Client: What is the starting design, and how does it sit on its target?

Consultant: It is a nanobody against a CENP-V/GFA domain-containing protein from Hyphomicrobiales.

Target sequence: MVREVHGSCHCGAVKITVTRPPADVTECHCTICRRYAGLWAYYPVKDVSLTGPTEVYIWGRKYLEYHRCSNCGCVMAWLPRGEYPECGVNVRMLDFDINSVKLIVEEDASV

Starting nanobody: DVQLVESGGGLVQPGGSLRLSCAASESISKYNRMAWYRQGPGEQRELVAVISLSGTTIYADSVKGRFTISRDNAKNMVYLLMSNLRPEDTAVYYCNRAFREPWGQGTQVTVSS

Co-folded model of the target and the binder:
Amino acid sequence: MVREVHGSCHCGAVKITVTRPPADVTECHCTICRRYAGLWAYYPVKDVSLTGPTEVYIWGRKYLEYHRCSNCGCVMAWLPRGEYPECGVNVRMLDFDINSVKLIVEEDASV
Amino acid sequence: DVQLVESGGGLVQPGGSLRLSCAASESISKYNRMAWYRQGPGEQRELVAVISLSGTTIYADSVKGRFTISRDNAKNMVYLLMSNLRPEDTAVYYCNRAFREPWGQGTQVTVSS
């Protein structure tokens, strides 16, 4: 019933797999995310497999690592530093119809 | 700044239950992810549970099956129902928007026999 969803960067060098389809998709408008144009689904870290050569961007309070393909630059996911159990997957990289689930627009400017 | 006030902590015996509450000074319906964190003595703050606007939840493995996060957007409240409490759950508990400032004062939960 619940099936894995696979994905990759554009060039194929980085692969990502999640254990179940996204339940919703988040459009975050923080200063990093508006530039990456990522659409996020959130998973327990243990439910996501990210393999292949990535480079990492870390900013601000340094809680998160944004992983991008070292060849084509596609932003695959953010992974937590330390023992934080959640990560965010860029649904644009998944073989998944983004329009099949609710889009949540999140405003960060109020904080 | 938004203010977050945690309450509902206390002293409880192992196996007991507590319900933590988080009151926000502004509407939480504009935040997709709301979360509970905890910090034990001498430890780093760690994520306990997350809830999205759609109701999707994520739990730390150590609390999965025992804790339930919920939110009431109309009342600007986030809750953490803790069941079957263990001594290792002893900590100051905080609610927040996933690693965003500011943090509240937290609420102390102490589980001891």

The model cannot place it on the target with confidence. Every structure and every change in binding here is a computed prediction, unconfirmed by measurement. Numbering runs sequentially along each chain, not by an antibody scheme.

Client: What does S54→T do in the nanobody's CDR2?

Consultant: It ranks about the same. Threonine keeps the hydroxyl and adds a methyl group, but neither version has a dependable pose. The start remains the working design.

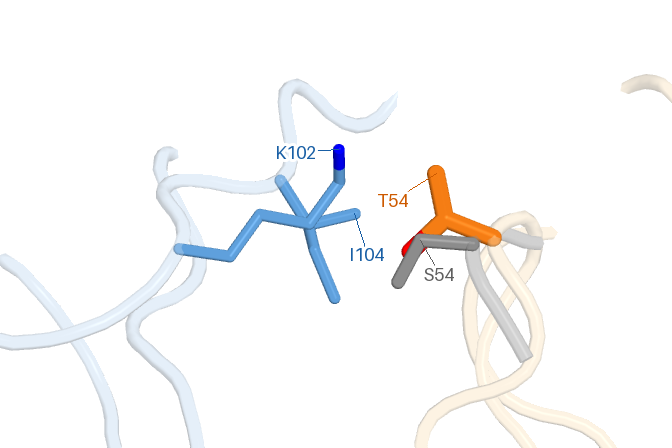
S54→T near target K102 and I104, with the old side chain gray, the new one orange and target residues blue. In every panel, a dashed line is a polar contact in that particular model; the text follows the consensus of the predictions, so the two can differ.

Client: And N32→F + A98→G, in CDR1 and CDR3?

Consultant: The pair is expected to hurt. One substitution trades a polar amide for an aromatic ring and the other makes the backbone more flexible. With the pose still uncertain, neither can be singled out.

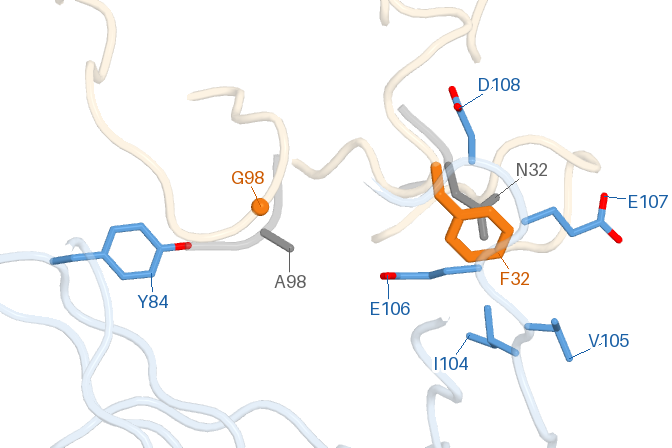
N32→F + A98→G with target Y84 and I104 through D108.

Client: How about R100→K in CDR3?

Consultant: Predicted binding is essentially unchanged. The positive charge stays and the placement remains unresolved, so the working design keeps arginine.

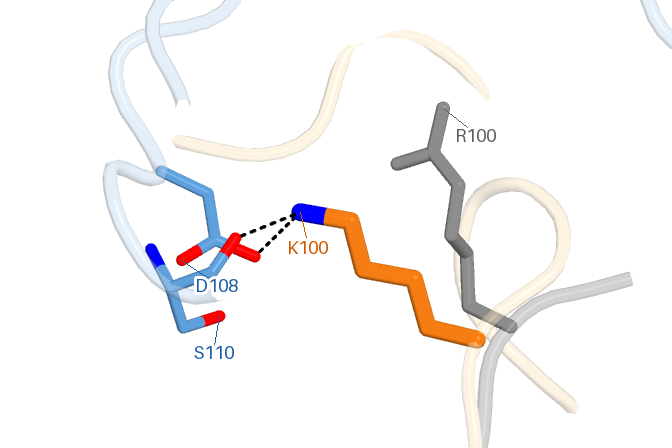
R100→K with target D108 and S110.

Client: What about N32→Y + R100→K?

Consultant: That comes out behind in the prediction, again without a reliable pose. Since R100→K alone is neutral on this background, the bulky tyrosine is the likelier cause.

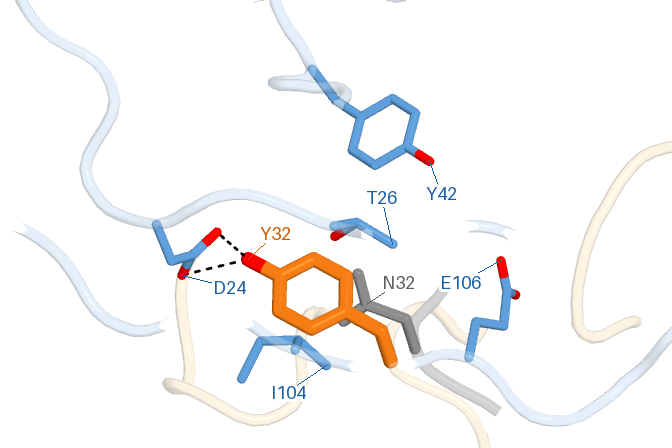
N32→Y with target D24, T26, Y42, I104 and E106.

Client: Does K30→R in CDR1 change anything?

Consultant: It ranks level with the start. One long, positive side chain replaces another, no trustworthy contacts emerge, and it is not kept.

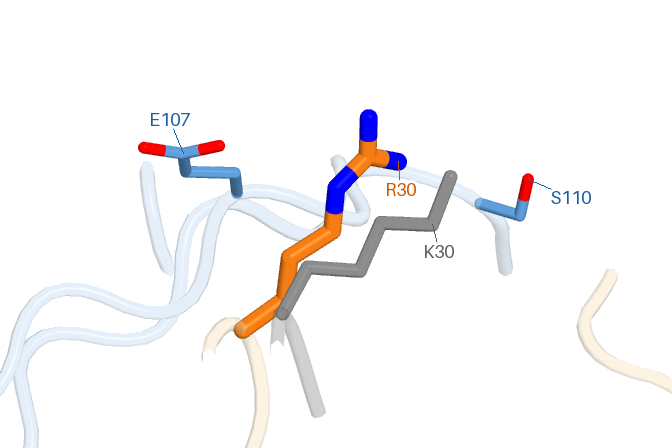
K30→R with target E107 and S110.

Client: What happens with F99→I in CDR3?

Consultant: The ranking hardly moves. A credible pose does appear, with isoleucine against the target's L64, W78 and Y84 and a backbone hydrogen bond to Y84. That hydrophobic patch suits a nonpolar side chain, but with no predicted gain, phenylalanine stays.

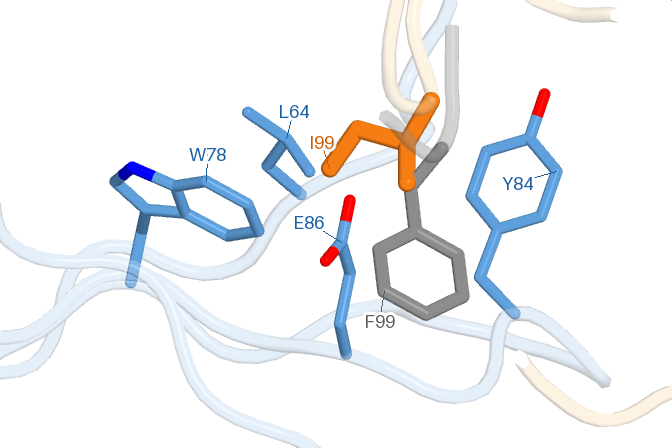
F99→I with target L64, W78, Y84 and E86.

Client: And N32→M by itself?

Consultant: It is predicted to impair binding. There is no settled pose to explain why, though a flexible nonpolar chain does no better than the rings at replacing this small amide.

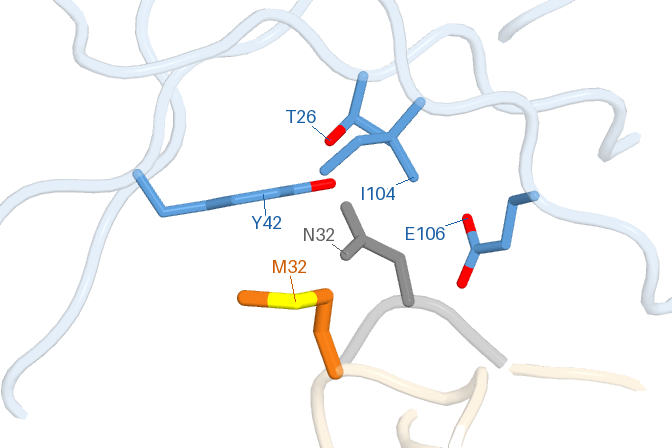
N32→M with target T26, Y42, I104 and E106.

Client: How does A98→I fare in CDR3?

Consultant: It is predicted to improve binding. The nanobody now has a confident pose, in which I98 rests against target Y84. The larger branched side chain plausibly covers aromatic surface that alanine cannot reach. This becomes the working design.

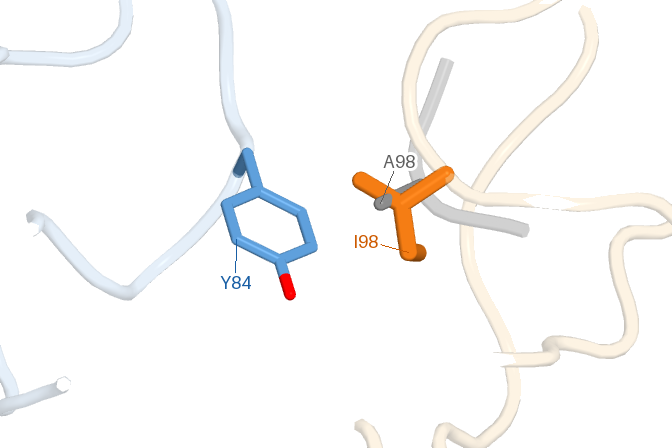
A98→I with target Y84.

Client: On that background, what does N32→F + R100→K do?

Consultant: It ranks worse, and the pose becomes uncertain. In the working design, N32 hydrogen-bonds to T26 on a target strand, and contacts E106, including through a backbone hydrogen bond. R100 forms a salt bridge with target D108 and hydrogen-bonds to S110. Phenylalanine's side chain cannot make the bond to T26, which fits the earlier setbacks at 32, although this round does not separate the two substitutions.

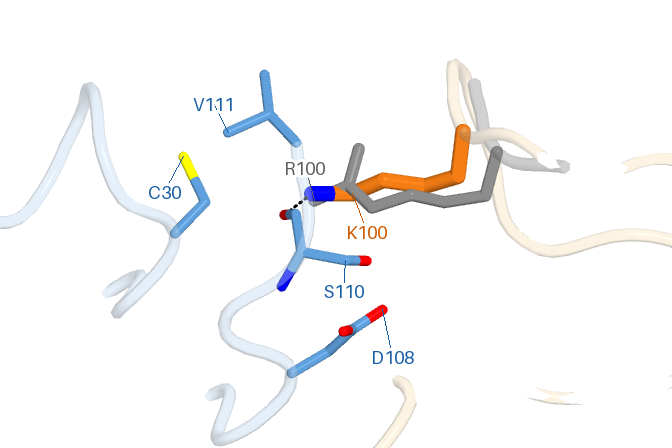
R100→K with target C30, D108, S110 and V111.

Client: What about R33→V in CDR1?

Consultant: It is predicted to diminish binding sharply. R33 lies against target Y42, hydrogen-bonds to Y84 and forms a salt bridge with E86. Valine has neither the reach nor the charge for that job, and the model can no longer place the nanobody reliably.

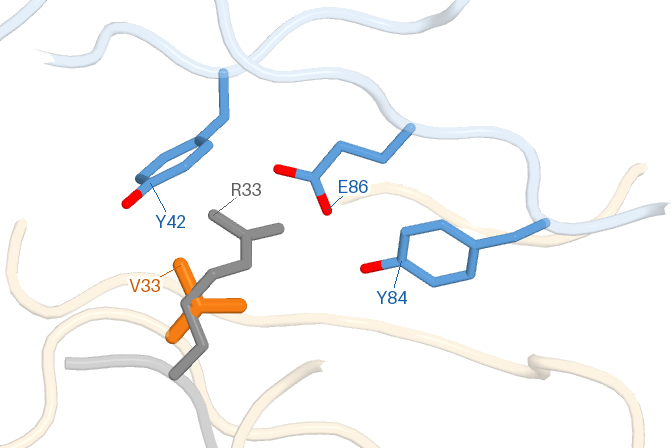
R33→V with target Y42, Y84 and E86.

Client: And T56→K in CDR2 + R100→K?

Consultant: Together they come out far ahead in the prediction and become the working design. T56 has no consistent target contact, and K56 only grazes E86. K100 keeps the hydrogen bond to the backbone of target S110 but gives up arginine's other bond to S110 and the D108 salt bridge. Elsewhere, the nanobody's N32 and I98 settle against target Y42, while its K30 and S54 lose hydrogen bonds to E107 and D24.

Client: Which substitution is responsible?

Consultant: That is unresolved. R100→K is neutral on the starting design, but that is a different background, and T56→K is never tested alone. The new packing around Y42 may matter more than either lysine's own contacts.

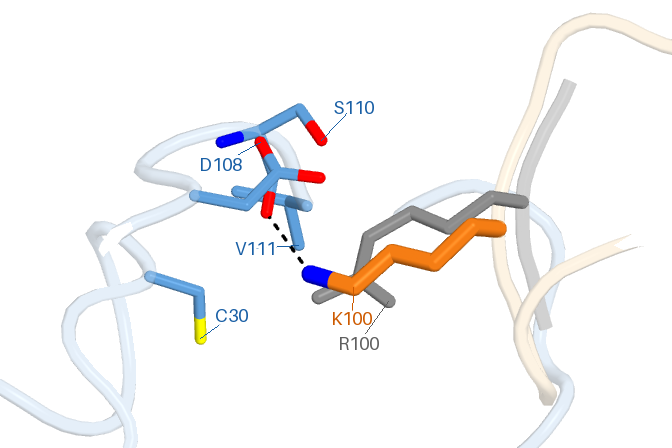
R100→K with target C30, D108, S110 and V111.

Client: What does K100→Y do from there?

Consultant: It makes little difference to predicted binding. Tyrosine loses the S110 backbone bond and just brushes target Y63, which the nanobody's E101 now also contacts. The nanobody's Y31 and R97 lose their contacts with D108, and V50 leaves Y84. Position 100 seems fairly tolerant, and lysine stays.

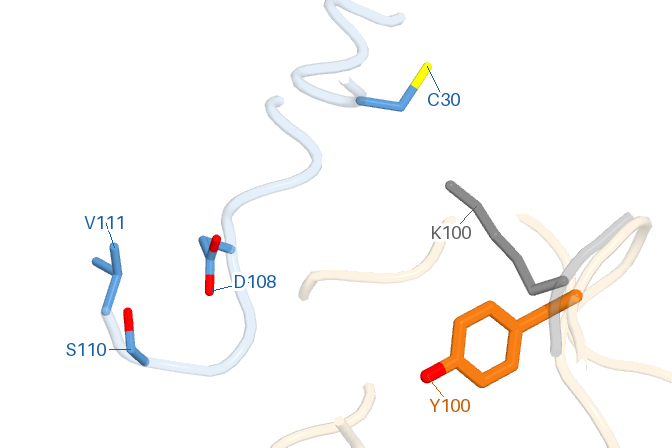
K100→Y with target C30, D108, S110 and V111.

Client: How about Y31→I in CDR1?

Consultant: It is expected to help, and it joins the working design. Tyrosine leans on target D108, whereas isoleucine makes only a glancing contact with E106, and the neighboring N32 loses its packing on target I104. The contacts do not explain the gain. A smaller side chain might let CDR1 sit more comfortably, but that is conjecture.

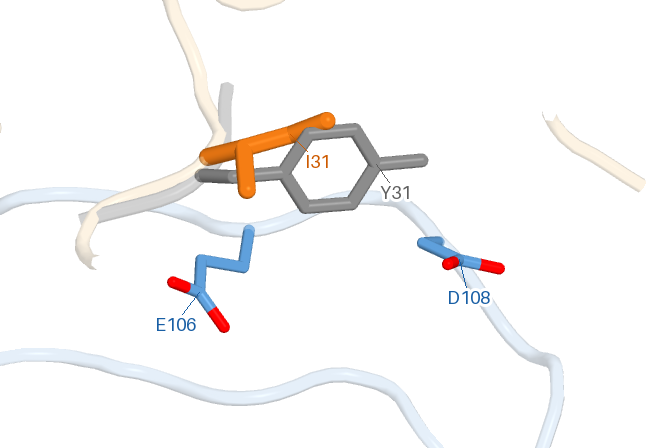
Y31→I with target E106 and D108.

Client: What is the result for R33→M?

Consultant: It ranks far worse. Methionine still lies against target Y42 but cannot form the salt bridge with E86. The nanobody's N32 and I98 also come off Y42, and V50 off Y84. New contacts from K30 to target E107 and from R97 to S110 do not compensate. A long side chain alone appears insufficient here, which points to the charge.

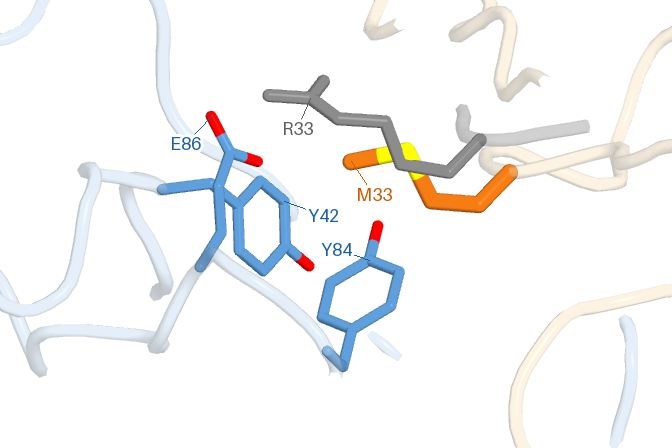
R33→M with target Y42, Y84 and E86.

Client: And K56→R in CDR2?

Consultant: That is expected to hurt badly. K56 has no lasting target contact in the working design, but arginine brings its positive charge close to the target's R20, and the nanobody's N32 and I98 lose their packing on Y42. Repulsion may be shifting the interface. Even a swap that preserves charge can matter when it moves that charge.

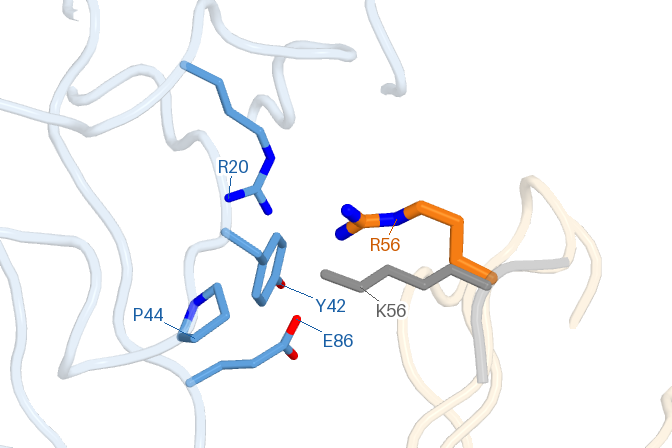
K56→R with target R20, Y42, P44 and E86.

Client: What about I58→S, also in CDR2?

Consultant: It is predicted to impair binding severely. I58 packs against target P85 and E86, where a loop meets a strand. Serine is small and polar, so it probably leaves that surface uncovered, and no dependable pose remains.

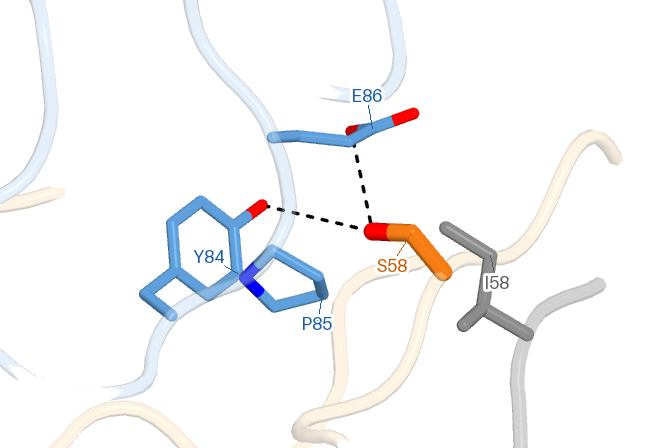
I58→S with target Y84, P85 and E86.

Client: How does K30→R + R33→L fare in CDR1?

Consultant: It falls far behind in the prediction. Where K30 only skims target V105, E106 and E107, R30 engages E107 through packing, a salt bridge and a backbone hydrogen bond. The nanobody's R97 also gains a bond to S110. But L33 loses the Y42 packing and E86 salt bridge, making only faint contact with Y84 and E106. N32 and I98 leave Y42, and the framework's L47 leaves target P85. Given the other results at 33, losing that arginine is the likely cause, though it is not isolated here.

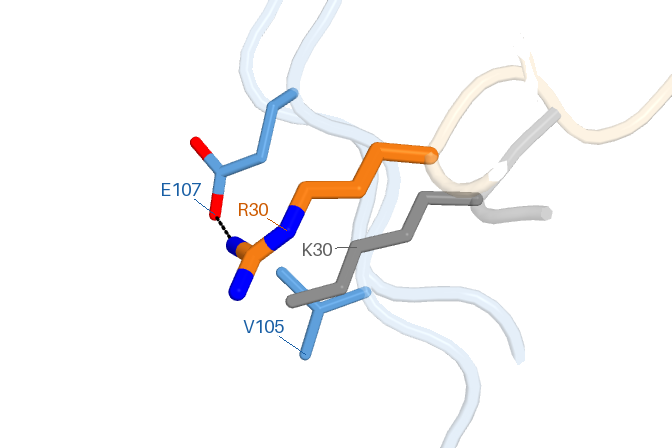
K30→R with target V105 and E107.

Client: Which design is best overall?

Consultant: The one carrying Y31→I + T56→K + A98→I + R100→K. It ranks far better than the start and has a confident predicted interface.

Final nanobody: DVQLVESGGGLVQPGGSLRLSCAASESISKINRMAWYRQGPGEQRELVAVISLSGKTIYADSVKGRFTISRDNAKNMVYLLMSNLRPEDTAVYYCNRIFKEPWGQGTQVTVSS

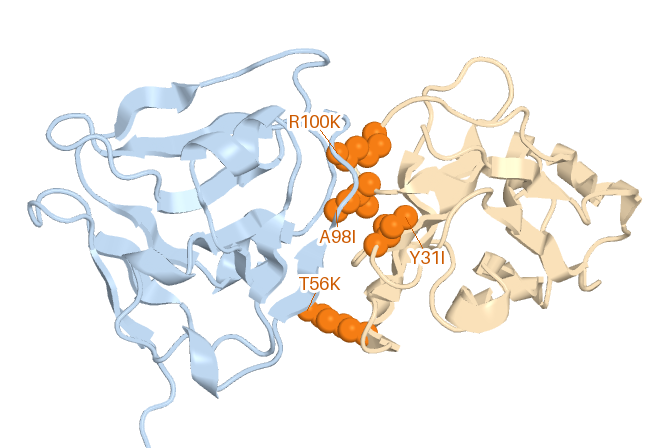
The final complex, with the target pale blue, the nanobody pale orange and side chains that differ from the start as orange spheres.

Client: So what does this target want from a binder?

Consultant: The predictions favor nonpolar coverage of its aromatic surface, supported by well-placed charges. In CDR3, I98 packs on target Y42 and Y84, and F99 on Y63, L64, W78, P80 and Y84. Isoleucine at 99 ranks similarly, though only tested on the starting design. The nanobody's L47, V50 and I58 cover the target's Y84 to E86 stretch, and L53 meets I104.

In CDR1, the predictions favor arginine at 33, to lie on Y42 and pair with E86, and the small polar asparagine at 32, to hydrogen-bond with T26. The nanobody's R97 and E101 add salt bridges to target D108 and R61, although neither is tested by substitution. Isoleucine is preferred to tyrosine at 31, lysine suits 56, and 100 accepts lysine or tyrosine.

They argue against uncharged replacements at 33, bulky aromatic or nonpolar residues at 32, a small polar residue at 58, and arginine at 56 near the target's R20. Extra contacts with E107 are not predicted to make up for losing the hold on Y42 and E86.